# Shaping a minibinder for centromere protein X

A phenylalanine ends the chain of centromere protein X from Thripinae, placing an aromatic ring beside a helical site that mixes hydrophobic and charged residues. All structures and outcomes here are computed rather than measured, so real binding may differ.

Target: MNAKDDVSDIKSSVKLEAVKQIVRLQFKDGKTKIGDDAVRLVGEVVQLLIVEAAARSCNQALLCGQSVVEMEHVEKVLPKLLLDF

Starting binder: SELRFLALKILWQIFLGLLKALATEGGLSEEQEKKLKKIIDMGEEIYEAKFEGKSMSREELEKKIEEFIKAIRKFFDENPDAFEKFEDIINQ

A model of the two together, with the target as the first chain:
């Protein structure tokens, strides 16, 4: 399984530390403060989403008779996952 | 599930913000910028339907998300210079 392709997927290529930095930057001008505990909780949820995306993508590859997960498998499963999640 | 909703909302806002940063700071050609702005508009439409209660059936929303993902993939496949700049923005 090759899950290292980060060409177009908004979730599978995002590192937790980058998520933390981006979240903190997004709230700096808005008078909204986000604590370290809240950032960590959001990161844990993001990680759960990534694990589920990987699992569904693996299943999609198996349904297609393939042993390697490609971006097309991720693209196939992602819309429904985002709505189910 | 409220935490999941919030996390998805934040992620969507971050991703659209990154695309907007690419459009304004990425040194893109006029044609590239025009294409990217249309993709950003697609993402804003999805945001409004999913997170701000605008009416759209689940089936329609699922299709629009699929189209959005494909458009992003196509854009970066056709414009590897833009993708490099996008990666730089993400990693700063």

Each trial mutates the incumbent, the best binder so far. Residues given three-letter names belong to the target unless marked as the binder's.

## Trial 1

Q: Binder Arg4 contacts Val45 and Phe85, position 11 meets Val46, 18 grazes Ile22, and 72 has no steady partner. What do R4I, L11D, L18I and I72K do?

A: They are predicted to be strongly deleterious, leaving no reliable pose. Burying aspartate's charge against Val46 is a plausible cause, though not isolated.

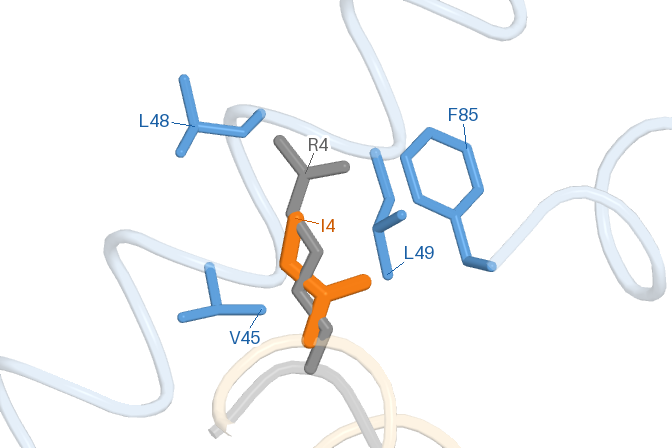
R4I near target Val45 and Phe85, with the old side chain gray, the new one orange and target residues blue. Here and below, any dashes link polar atoms that lie close in one sampled model; the text goes by what most predictions agree on, which may be fewer bonds.

## Trial 2

Q: A7V, L61W and R73L replace an alanine on Val45, a leucine on Leu83, and an arginine that touches Met71 and salt-bridges Glu75. What follows?

A: The predicted effect is strongly deleterious, and the binder cannot be placed confidently. Crowding and the missing positive charge may both contribute.

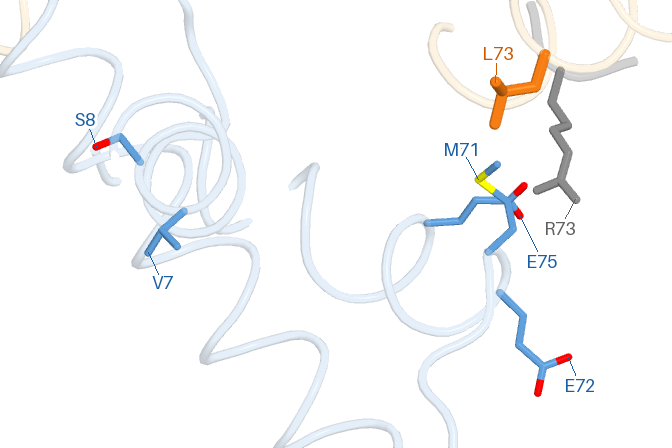
R73L near target Met71 and Glu75.

## Trial 3

Q: Binder Leu8 rests on Phe85, while binder Arg73 pairs with Glu75. How do L8F and R73N fare?

A: They are predicted to be deleterious. The pose shifts, with the new ring on Leu49 and Leu82. Asparagine keeps Met71 and hydrogen-bonds to Glu75, perhaps a poor substitute for a salt bridge.

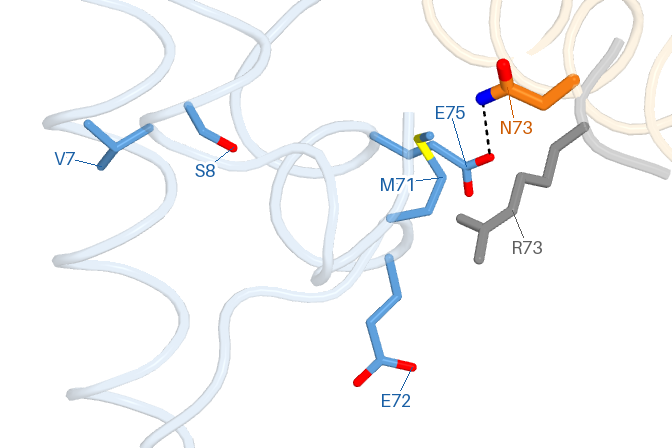
R73N near target Met71 and Glu75.

## Trial 4

Q: Binder position 10 grazes Val23 and Val42, 13 lacks a steady partner, 14 lies against Ile22 and Val23, and 50 meets Leu83. What about I10L, Q13N, I14G and K50R?

A: This set is predicted to be beneficial and becomes the incumbent. Leucine and asparagine contact Gln26, the latter with a hydrogen bond, and arginine bonds to Leu82's backbone. Glycine makes little contact but may let the first helix settle closer.

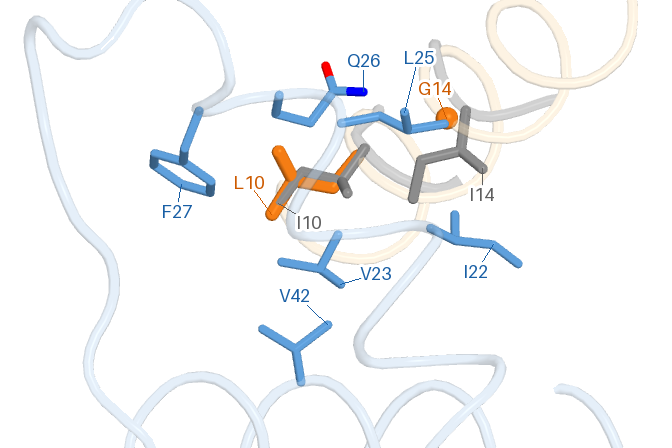
I10L and I14G near target Ile22, Val23 and Gln26.

## Trial 5

Q: L18G, Y47K and E66M replace a leucine on Ile22 and Leu25, a tyrosine without steady contact, and a glutamate on Pro79. What happens?

A: The variant, predicted to be beneficial, takes over as incumbent. Methionine stays on Pro79, glycine skims Leu25, and binder Leu10 gains a backbone hydrogen bond to Gln26. A nonpolar chain may suit proline's ring better, though no mutation is tested alone.

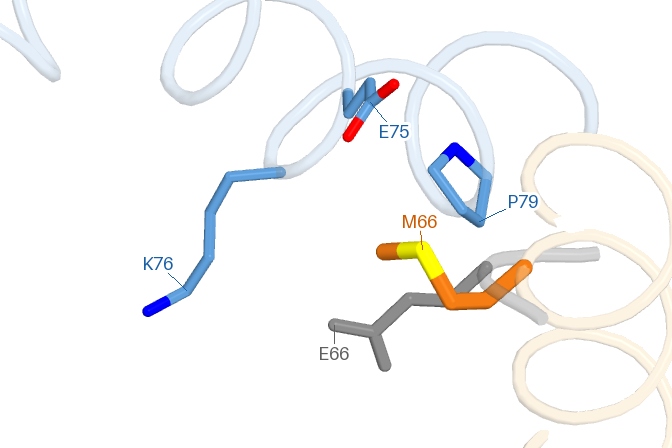
E66M near target Glu75, Lys76 and Pro79.

## Trial 6

Q: Binder Phe15 brushes Ile22, and binder Glu62 leans on Leu83. What comes of F15L and E62R?

A: The pair is predicted to be deleterious. Arginine adds Pro79, but the first helix loses Val42 contacts and its backbone bond to Gln26. Repulsion from nearby Lys80 may contribute.

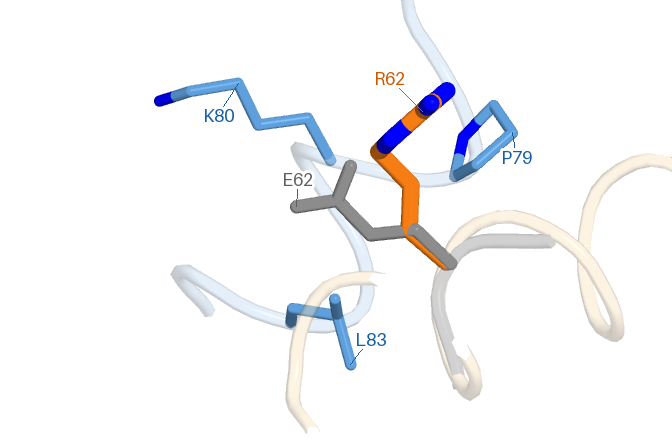
E62R near target Pro79, Lys80 and Leu83.

## Trial 7

Q: N13H and E62L alter residues touching Gln26 and Leu83, respectively. What is the result?

A: A deleterious effect is predicted. Histidine hydrogen-bonds to Gln26 and leucine adds Pro79 and Lys80, yet the same first-helix contacts disappear. Both replacements at 62 remove a negative charge that may suit Lys80.

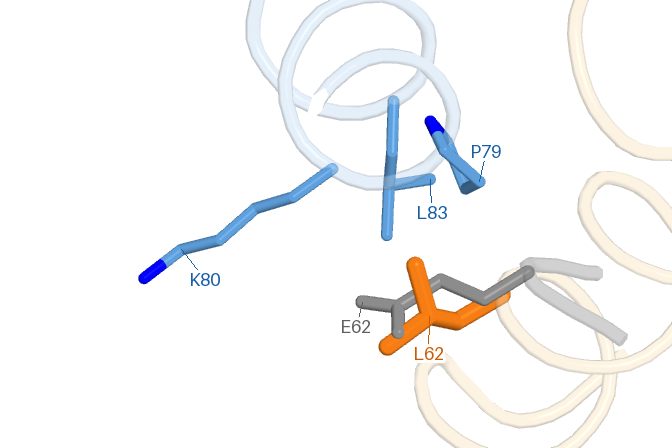
E62L near target Pro79, Lys80 and Leu83.

## Trial 8

Q: Binder position 12 grazes Leu82, 69 covers Glu75, Leu78 and Pro79, and 58 and 73 salt-bridge Asp84 and Glu75. How do W12L, R58M, I69W and R73Y perform?

A: They are predicted to be strongly deleterious. Methionine, tryptophan and tyrosine retain only Leu83, Leu78 and Met71, respectively. Losing both salt bridges is a likely cost.

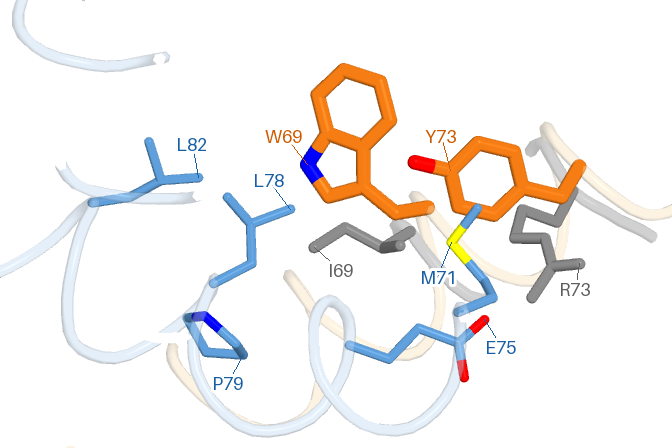
R73Y and I69W near target Met71, Glu75 and Leu78.

## Trial 9

Q: Binder position 4 touches Phe85, 10 engages Val23 and Gln26, and 11 covers Val42 and Val46. What follows R4Y, L10W and L11W?

A: The prediction is strongly deleterious. The rings reach additional residues, including Leu49, Phe27 and Ile22, but binder Ala7 loses Val42 and binder Leu8 loses Phe85. Their bulk probably disturbs the helix's fit.

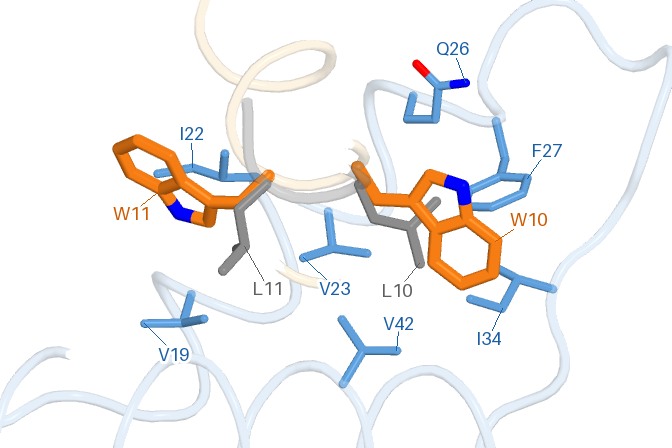
L10W and L11W near target Ile22, Val23, Phe27 and Val42.

## Trial 10

Q: R4P, R58K and I69Y change residues on Phe85, on Leu83 and Asp84, and on Glu75, Leu78 and Pro79. What is their effect?

A: It is predicted to be neutral, so the incumbent stays. Proline keeps Phe85, and lysine preserves the Asp84 bridge while approaching like-charged Lys80. Tyrosine hydrogen-bonds to Glu75, perhaps offsetting packing lost by binder Arg73.

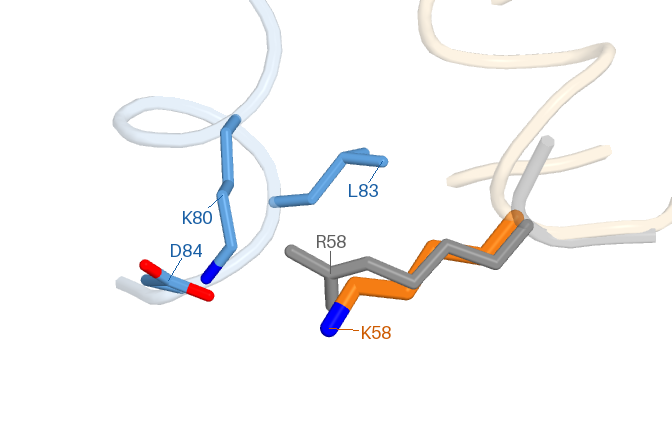
R58K near target Lys80, Leu83 and Asp84.

## Trial 11

Q: Binder Arg50 bonds to Leu82's backbone, and binder Ile90 touches Ile22. What do R50K and I90V bring?

A: They are predicted to be beneficial and are carried forward. Lysine keeps the bond and adds packing against Leu83, while valine makes a backbone hydrogen bond to Arg24. Either could explain the gain.

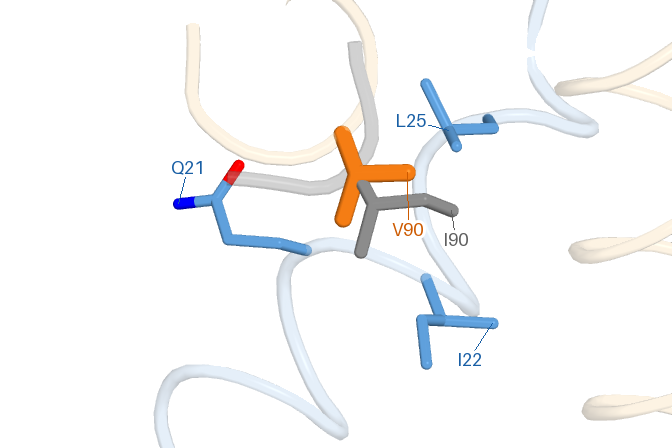
I90V near target Gln21, Ile22 and Leu25.

## Trial 12

Q: Binder position 4 meets Phe85, 58 bridges to Asp84, 62 touches Lys80 and Leu83, and 90 bonds to Arg24. What about R4D, R58K, E62L and V90P?

A: Together they are predicted to be strongly deleterious, with no dependable pose. Aspartate may be repelled by the chain-end carboxylate of Phe85, and proline may distort the backbone near Arg24.

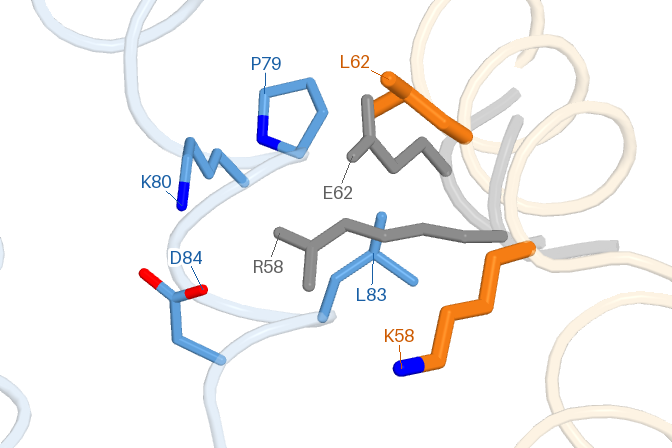
E62L and R58K near target Lys80, Leu83 and Asp84.

## Trial 13

Q: R4I and R73F replace one arginine on Phe85 and another on Met71 and Glu75. How does the design respond?

A: The change is predicted to be strongly deleterious. Both positions keep their neighbours and isoleucine adds Val45, but the Glu75 salt bridge vanishes. Packing apparently cannot replace the charges.

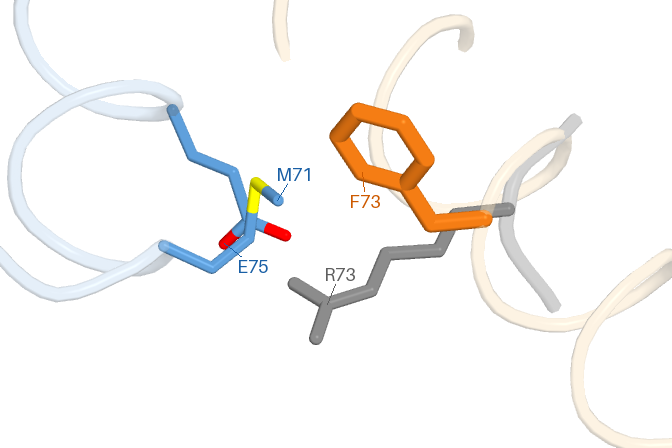
R73F near target Met71 and Glu75.

## Trial 14

Q: Binder position 4 touches Phe85, 14 skims Ile22 and its neighbours, 66 covers Glu75, Lys76 and Pro79, and 89 bonds to Arg24. What do R4K, G14S, M66L and I89V do?

A: Though conservative, they are predicted to be strongly deleterious. Serine hydrogen-bonds to Ile22 and Gln26, but position 66 loses Lys76, 89 loses Arg24, and 7 and 11 lose Val42. Even a small side chain at 14 may displace the helix.

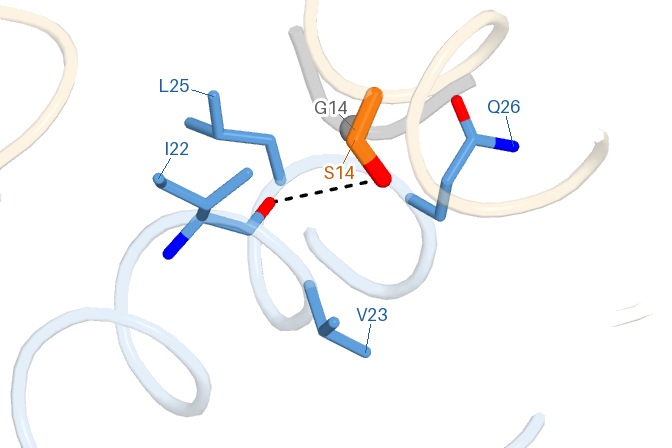
G14S near target Ile22 and Gln26.

## Trial 15

Q: Binder Gly17 lightly touches Leu25, and binder Ala21 has no steady partner. What results from G17A and A21K?

A: The pair is predicted to be neutral and is not kept. Alanine reaches Leu25 and Gln26 while lysine finds no lasting partner, suggesting a tolerant edge.

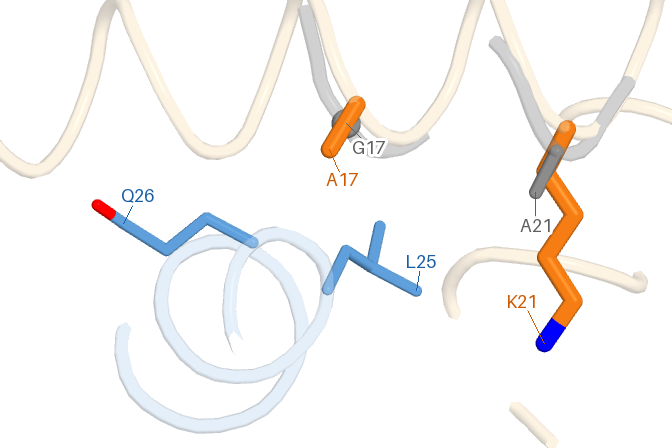
G17A and A21K near target Leu25 and Gln26.

## Trial 16

Q: Binder position 10 engages Val23 and Gln26, 50 and 61 share Leu83, and 73 bridges to Glu75. How do L10E, K50V, L61V and R73P fare?

A: A strongly deleterious outcome is predicted, and no trustworthy pose emerges. Charge beside Val23, a lost salt bridge and proline within a helix are all plausible causes.

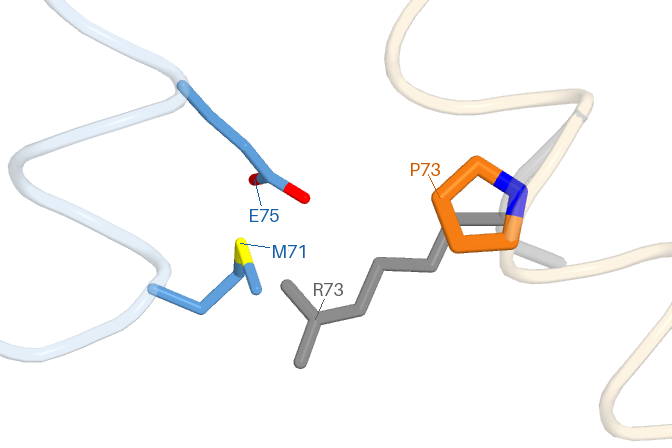
R73P near target Met71 and Glu75, with the variant laid onto the incumbent's pose.

## What the target wants

The best design comes from trial 11 and includes the mutations of trials 4 and 5, with position 50 back at lysine. It is predicted to be far better than the start, with a confidently modelled interface.

Final binder: SELRFLALKLLWNGFLGGLKALATEGGLSEEQEKKLKKIIDMGEEIKEAKFEGKSMSREELEKKIMEFIKAIRKFFDENPDAFEKFEDIVNQ

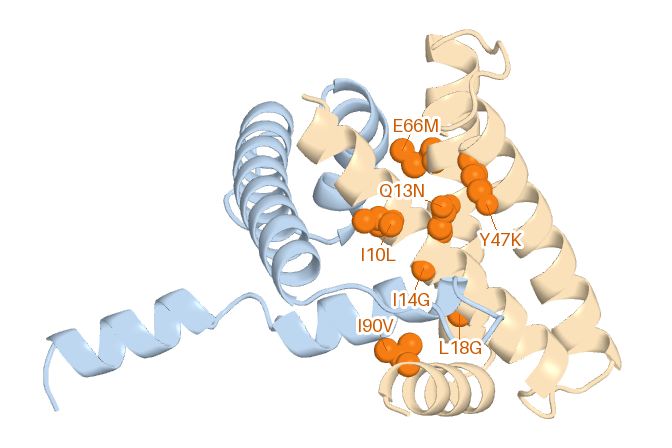
The final complex, with the target pale blue, the binder pale orange and side chains that differ from the start as orange spheres.

Because mutations came in groups, individual preferences are inferences. On the binder's first helix, the predictions favor alanine at 7 and leucines at 3, 8, 10 and 11, covering Val23, Val42, Val45, Val46 and Phe85. They also favor arginine at 4 beside Phe85, asparagine at 13 beside Gln26, and glycines at 14 and 18.

On the third helix, they favor nonpolar chains at 61, 65, 66 and 69 against Leu78, Pro79 and Leu83, with glutamate at 62 near Lys80. Positive charges at 58 and 73 flank this patch, pairing with Asp84 and Glu75. Lysine at 50 bonds to Leu82's backbone, and positions 89 and 90 add backbone bonds to Arg24.

The predictions argue against acids or large rings at 10 and 11, and against replacing binder Glu62 or binder Arg73, since every variant lacking either fares worse.